# A nanobody against a MerR family transcriptional regulator

Target sequence: MSRVYSVEELVAAIPGLTLTRLRRLEASEVVRPMITDDAAPAYRAVDRARLQLACHLSEVFDLDEDALGLVMDLVDRMHGLHAELDALLRAVAEQPEPVRRELGRAFIRYRRARGRAPE

Starting nanobody, numbered sequentially along the chain: QVQLQESGGGLVQAGGSLRLSCVASGRSIEDDLVVWFRQAPGKERKFVAAILAVLIKYAESVKGRFTISRDNAKNTVHLQMNSLKPEDTAVYYCHSIDTLTAEQYWGKGTQVTVSS

This is the structural model for those sequences.
């Protein structure tokens, strides 16, 4: 059973997190609380991790709230792309060797084409 | 298992230079928030410098003298320390934060001693 956190627990556990910051991060969709039937908002371990990261970045780089939201969105997009690539590579690995070899040759050709910039 | 190992510390005269390295094993730190901290005897640990992709931040006391950089081929973050002062004497720690999971990793530290 996964641990869930209340608002009070998160603010106590995460240095630099305030209720105001939490509300802003929710509005920017950096974190979305669990939807329950009629209970107070609940947060999962992944939400706590995201809030910890956001607070670390804000502290280290002195980011205002808009910049923090942008950085978090870009990090999420990067991880999403990594996940899609990983899924593709796993699917390729399951194919017969002749298919994998053909795909590898095609990949190299497309990388070479992509690497040429017009000047 | 994930490990961070600092190296490059030592004894140097004021005005000298040292280059610290933080080498990671067990996982890539290319996408991590990497932070250098330092701790002088009897003092609290203090921020020195941080790097995440193209974002770099320095403590005011080291700005212009220290340079943080990353060598992803070697899974390493460096801290080039120039124009060293006795006030820079401390144990320097490497701290890495996984931007996907928020897991934190610490090195054991490397001693830097700057003599007058």
């Amino acid at each position: 059973m996964s641990r869930v956190y209340s608002v009070e627990e998160l603010v106590a556990a995460i240095p630099g997190l305030t209720l105001t910051r939490l509300r802003r991060l929710e509005a920017s969709e950096v974190v979305r609380p669990m939807i329950t039937d009629d209970a107070a908002p609940a947060y999962r371990a992944v939400d706590r991790a995201r809030l910890q990261l956001a607070c670390h970045l804000s502290e280290v780089f002195d980011l205002d709230e808009d910049a923090l939201g942008l950085v978090m969105d870009l990090v999420d997009r990067m991880h999403g792309l990594h996940a899609e690539l990983d899924a593709l590579l796993r699917a390729v690995a399951e194919q017969p060797e002749p298919v994998r070899r053909e795909l590898g040759r095609a990949f190299i050709r497309y990388r070479r084409a992509r690497g040429r910039a017009p000047e | 298992q994930v490990q961070l190992q600092e190296s490059g510390g030592g004894l140097v005269q004021a005005g000298g230079s040292l280059r610290l390295s933080c080498v990671a094993s067990g996982r890539s730190i290319e996408d991590d928030l990497v932070v250098w901290f330092r701790q002088a005897p009897g003092k609290e640990r203090k921020f020195v410098a941080a790097i995440l992709a193209v974002l770099i931040k320095y403590a005011e006391s080291v700005k212009g003298r220290f340079t943080i950089s990353r060598d992803n081929a070697k899974n390493t973050v460096h801290l080039q320390m120039n124009s060293l002062k006795p006030e820079d004497t401390a144990v320097y720690y490497c701290h890495s934060i996984d931007t996907l999971t928020a897991e934190q990793y610490w090195g054991k530290g490397t001693q830097v001693t700057v003599s007058s």

All the structures and binding effects here were predicted by computation, and none should be taken as an experimental result.

## CDR3 and the target's His79

We began in the binder's CDR3 with L100D, and predicted affinity stayed about level. Leu100 had rested against the target's His79 and hydrogen-bonded to it through the backbone. Aspartate kept the packing but lost the bond, while the binder's Glu30 picked up the target's His82. The starting design remained our template, the best so far, on which each step was built.

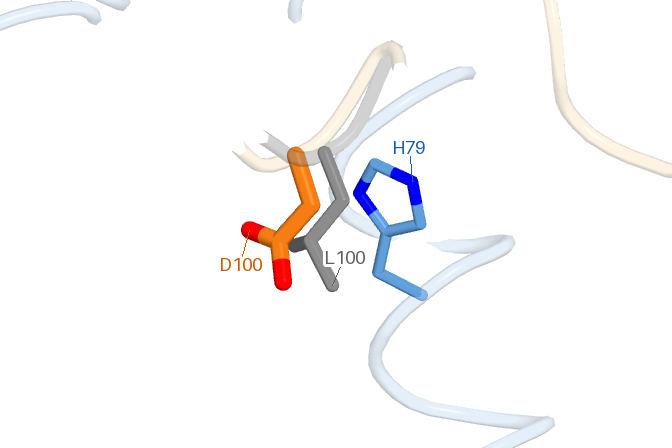
L100D beside the target's His79, with the old side chain gray, the new one orange and the target blue. Here and below, any dashes link polar atoms that lie close in one sampled model; only those that persist from model to model count as bonds in the text.

The opposite charge, L100K, also left the modelled interaction essentially unchanged. Lysine preserved both the packing and the backbone bond to the target's His79. Side-chain charge therefore seemed to matter little here, and we kept leucine.

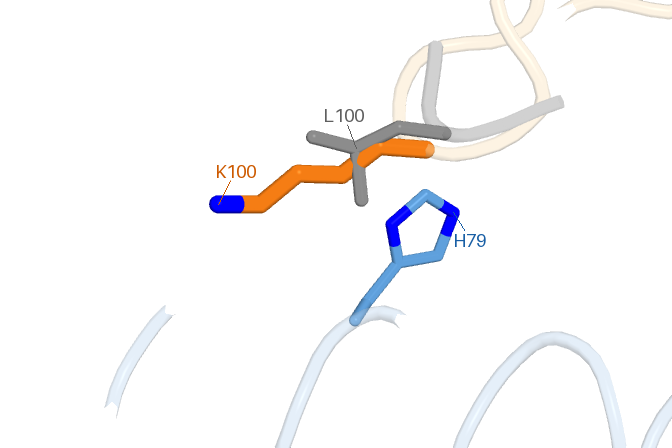
L100K beside the target's His79.

## CDR1 and CDR2 around the target's Phe61

With A50I, in CDR2, the design was predicted to bind far worse. Ala50 had sat against the target's Phe61, and with isoleucine no reliable binding pose emerged. A plausible reading is that the aromatic ring left room for little more than a methyl group. The template kept alanine.

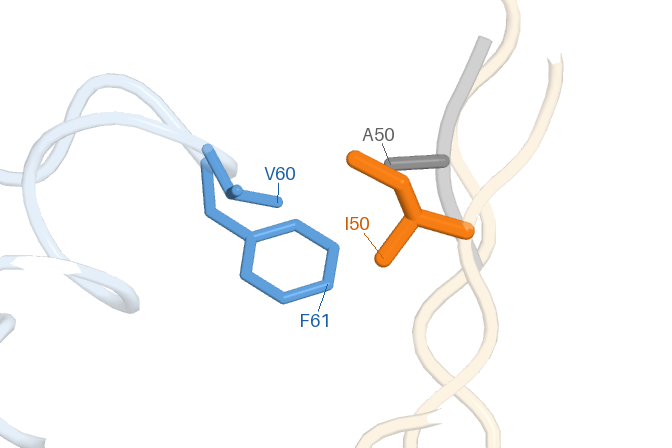
A50I with the target's Val60 and Phe61.

L33H+Q104R, in CDR1 and CDR3, made no real difference to predicted affinity. Leu33 had covered the target's hydrophobic Leu57, Val60 and Phe61; histidine gave up Val60 but hydrogen-bonded to the target's His56. Gln104 had only grazed the target, and arginine found no lasting contact. Elsewhere, the binder's Lys57 reached Val60 and its Ile97 left His56. These exchanges may have cancelled out, and neither mutation was kept.

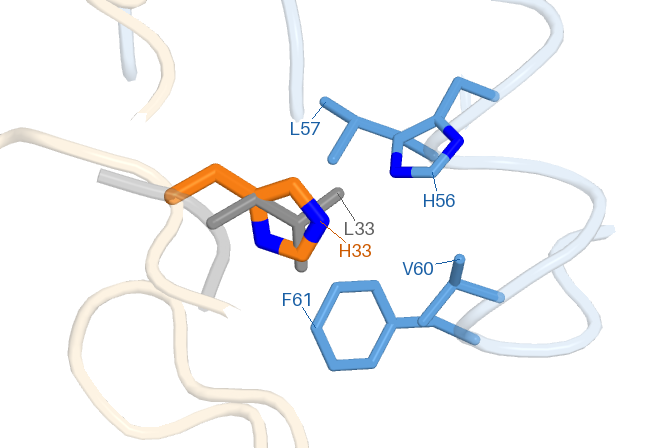
L33H with the target's His56, Leu57, Val60 and Phe61.

L33I+K57R, in CDR1 and CDR2, made the modelled interaction stronger. Ile33 held on to the target's Leu57 and Phe61, while the binder's Val35 took over Val60. Lys57 had simply leaned on Phe61, but arginine lay along Val60, Phe61 and Asp62 and hydrogen-bonded to the target's backbone at Glu59 and Val60. Its guanidinium group is well suited to carbonyls exposed at the end of a helix. The binder's Thr99 also gained a backbone bond to the target's His79. We could not divide the credit between the mutations, and both entered the template.

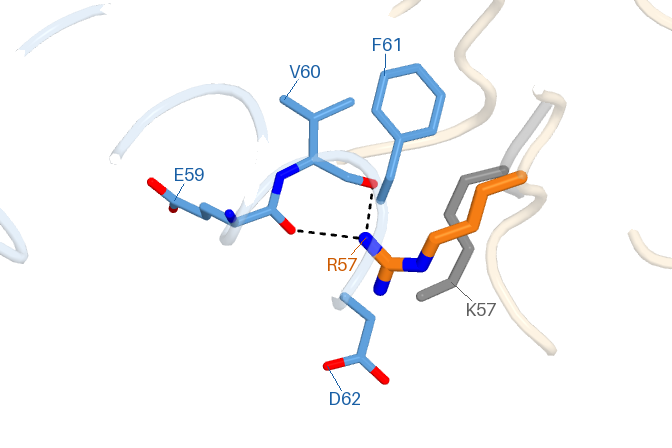
K57R with the target's Glu59, Val60, Phe61 and Asp62.

Predicted affinity hardly moved with I56V. This CDR2 residue only brushed the target's Phe61 before and after, so losing a carbon probably cost little. The template stayed as it was.

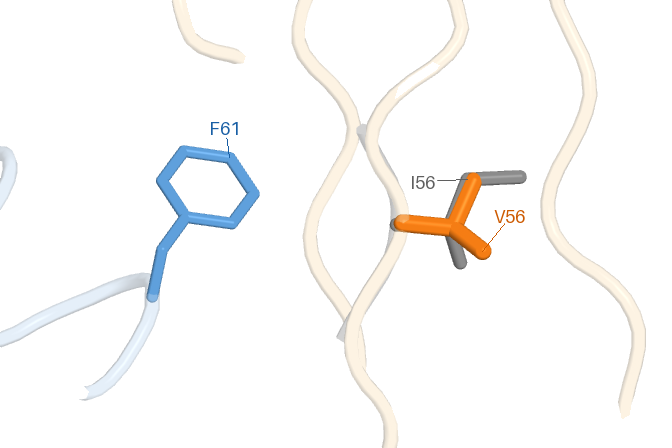
I56V near the target's Phe61.

For A50M, predicted affinity was lower. Methionine still touched the target's Phe61, but the pose shifted. The binder's Phe37, Phe47 and His95 met the target's Val60, Phe61 and His56, respectively, while its Val35 lost Val60 and its Leu52 and Leu55 lost Phe61. Even a flexible side chain apparently took too much room, so Ala50 stayed.

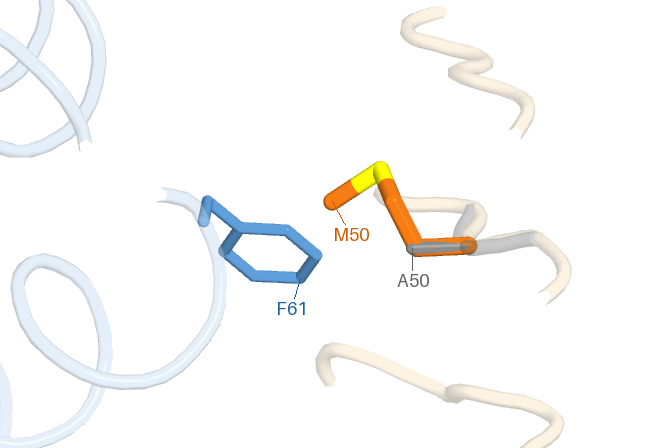
A50M at the target's Phe61, with the old binder laid onto the new pose.

## The target's Leu53, His56 and His79

L52Y+T99Q, in CDR2 and CDR3, was predicted to bind much worse. The binder's Leu52 had lain against the target's Phe61, and Thr99 had touched the target's Leu53 while hydrogen-bonding to His79. The mutant could not be placed with confidence. Either larger side chain might have crowded the interface, and we discarded both.

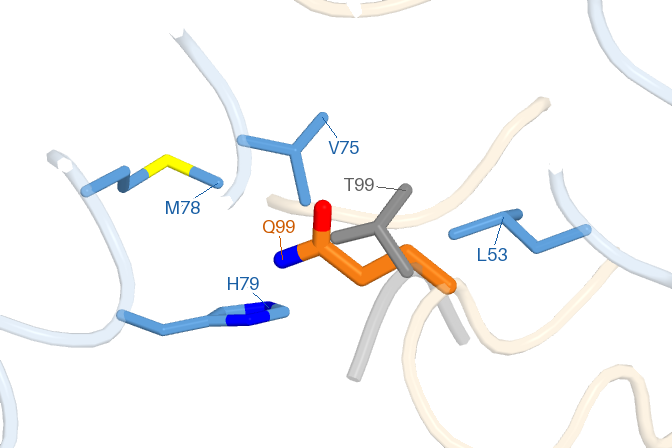
T99Q with the target's Leu53, Val75, Met78 and His79.

T99I alone made the modelled interaction far weaker, again with no trustworthy pose. Isoleucine is branched like threonine, but bulkier and without the hydroxyl. This suggested that the spot between the target's Leu53 and His79 suited a compact side chain able both to pack and to hydrogen-bond. Thr99 remained.

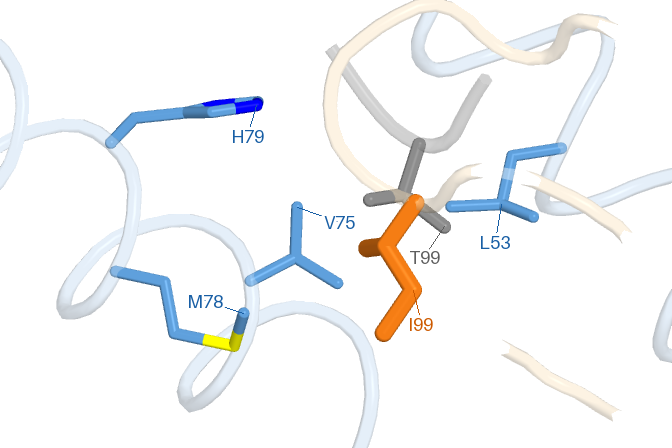
T99I with the target's Leu53, Val75, Met78 and His79.

With I97R, also in CDR3, predicted affinity was higher. Arginine lay against the target's His56, as isoleucine had. The binder's Ile33 gained contact with that histidine, while Gln104 lost a hydrogen bond to it. A long side chain with a polar tip may suit a histidine neighbour, but the contacts did not clearly explain the gain. Arg97 joined the template.

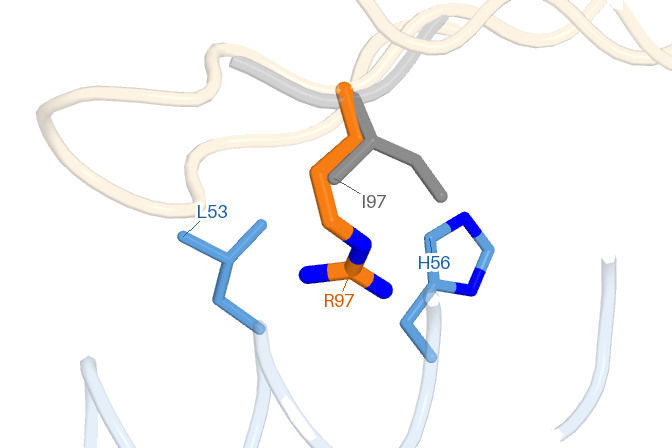
I97R with the target's Leu53 and His56.

## From the target's Val60 to Met78

D31S+R57D weakened the modelled interaction. In CDR1, serine touched the target's Met78 just as Asp31 had. In CDR2, Asp57 kept Phe61 but lost Val60 and the hydrogen bonds to the target's backbone. A short carboxylate cannot donate those bonds and may be repelled by the target's Glu59 and Asp62, making it the likelier culprit. New contacts from the binder's Leu55, Arg97 and Ala102 did not compensate, and the pair was dropped.

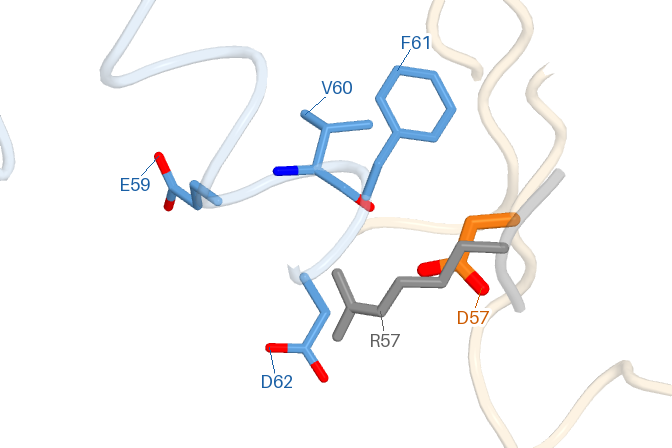
R57D with the target's Glu59, Val60, Phe61 and Asp62.

A50V+L100I was predicted to bind worse. Val50 touched the target's Val60 as well as Phe61, but the binder's Ile33 lost Phe61 and Val35 lost Val60. Ile100 packed on the target's His79 as leucine had, and the binder's Asp31 gained a hydrogen bond to His82. Crowding at position 50 would fit the earlier steps, although valine was not tested alone. We kept neither mutation.

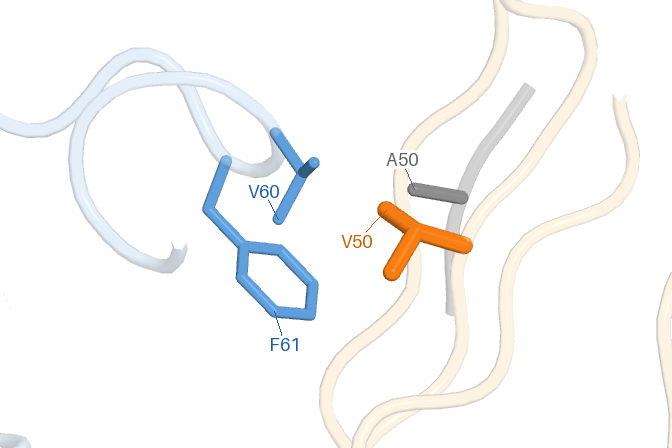
A50V with the target's Val60 and Phe61.

A53Y, in CDR2, gave higher predicted affinity. Alanine had made no consistent contact, whereas tyrosine reached the target's Met78, and aromatic rings pair well with methionine. The binder's Asp31 left Met78 and hydrogen-bonded to His82, Leu55 gained the target's Val71, and Arg97 hydrogen-bonded to His56. The ring seemed to fill unused space, and Tyr53 went into the template.

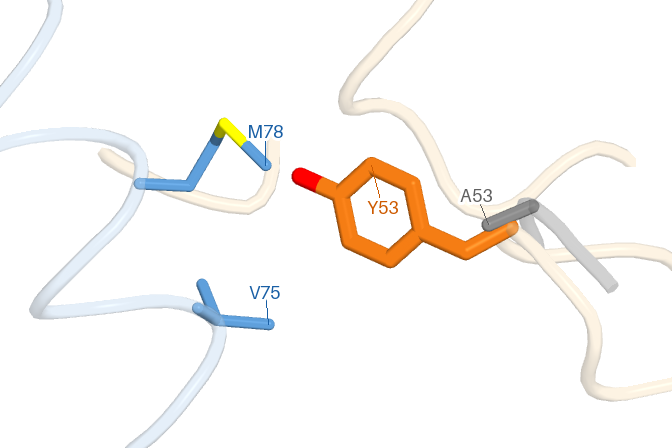
A53Y with the target's Val75 and Met78.

## The target's Phe61, Val71 and the two histidines

The modelled interaction got weaker with L55Y+R97L. In CDR2, Tyr55 kept the target's Phe61 but lost Val71. In CDR3, Leu97 packed on the target's His56 but could not form arginine's hydrogen bond. The binder's Arg57 and Ala102 gained the target's Asp62 and Gln52, respectively. Either loss could have explained the decline, and the template was unchanged.

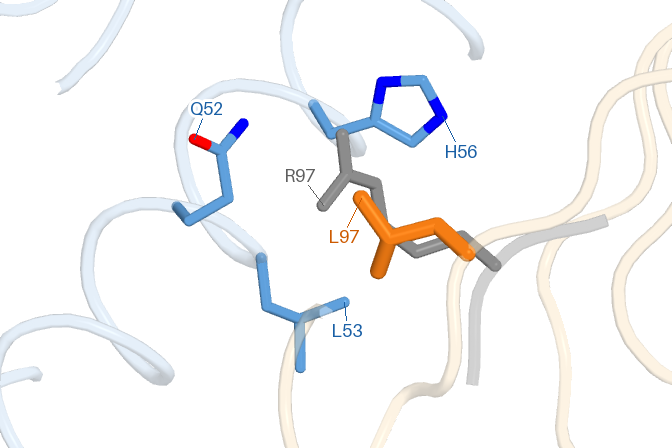
R97L with the target's Gln52, Leu53 and His56.

Predicted affinity was also lower for L55F+R57H, both in CDR2. Like tyrosine, Phe55 held the target's Phe61 and lost Val71, hinting that a rigid ring fitted less well than leucine. His57 still touched Val60 and Phe61 but made no bonds to the target's backbone, perhaps for lack of reach. Their effects could not be separated, and neither was retained.

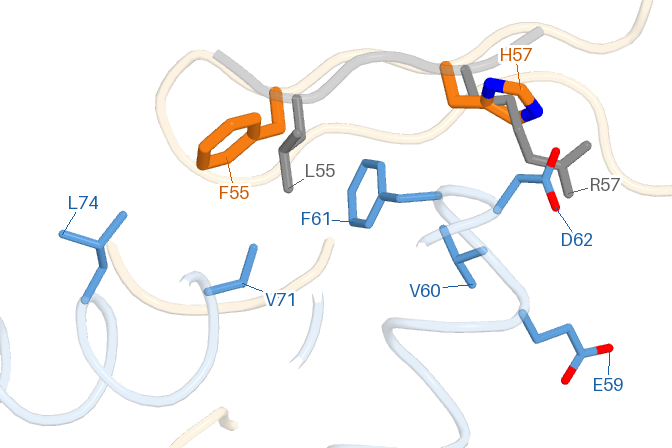
L55F+R57H with the target's Glu59, Val60, Phe61, Asp62, Val71 and Leu74.

With L52F+T99D, the nanobody was predicted to bind worse. Phe52 extended leucine's contact with the target's Phe61 to Leu57 and Val75. Asp99 hydrogen-bonded to His79 and packed against it, but lost the target's Leu53. The binder also lost its hydrogen bonds from Asp31 to His82 and from Arg97 to His56, along with Leu55's hold on Val71. Wider local packing may have come at the neighbours' expense, though either mutation could have been responsible. Both were set aside.

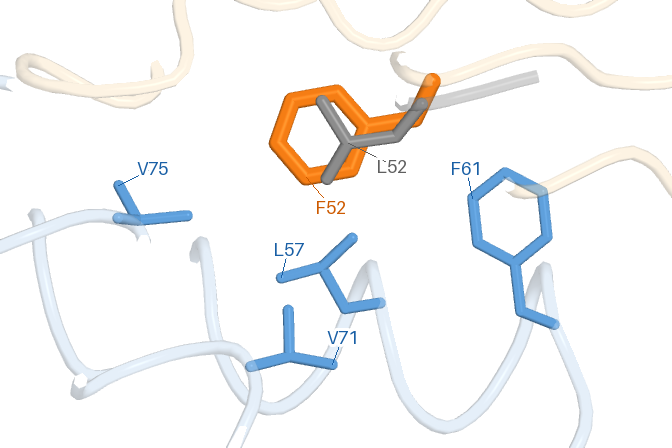
L52F with the target's Leu57, Phe61, Val71 and Val75.

## The interface as a whole

The best design carried L33I+A53Y+K57R+I97R. It was predicted to bind far better than the start, with moderate confidence in the modelled interface.

Final sequence: QVQLQESGGGLVQAGGSLRLSCVASGRSIEDDIVVWFRQAPGKERKFVAAILYVLIRYAESVKGRFTISRDNAKNTVHLQMNSLKPEDTAVYYCHSRDTLTAEQYWGKGTQVTVSS

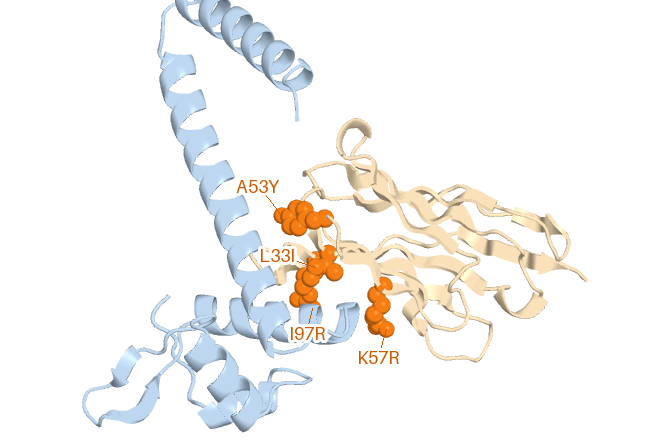
The final complex, with the target pale blue, the binder pale orange and the side chains that differ from the start as orange spheres.

So what did this target want? The predictions favored snug hydrophobic packing around its Leu57, Val60 and Phe61, supplied by the binder's Ile33, Val35, Ala50, Leu52 and Leu55, with an aromatic ring at binder position 53 reaching the target's Met78.

Around that patch, they favored side chains that both packed and hydrogen-bonded: the binder's Arg57 at the backbone of the target's Glu59 and Val60, Arg97 at His56, and compact Thr99 between Leu53 and His79. Binder positions 56 and 100 looked more forgiving.

The predictions argued most clearly against enlarging the binder's Ala50 or replacing Thr99. More tentatively, since these came only in pairs, they disfavored rings at binder positions 52 and 55 and shorter substitutes for Arg57 or Arg97.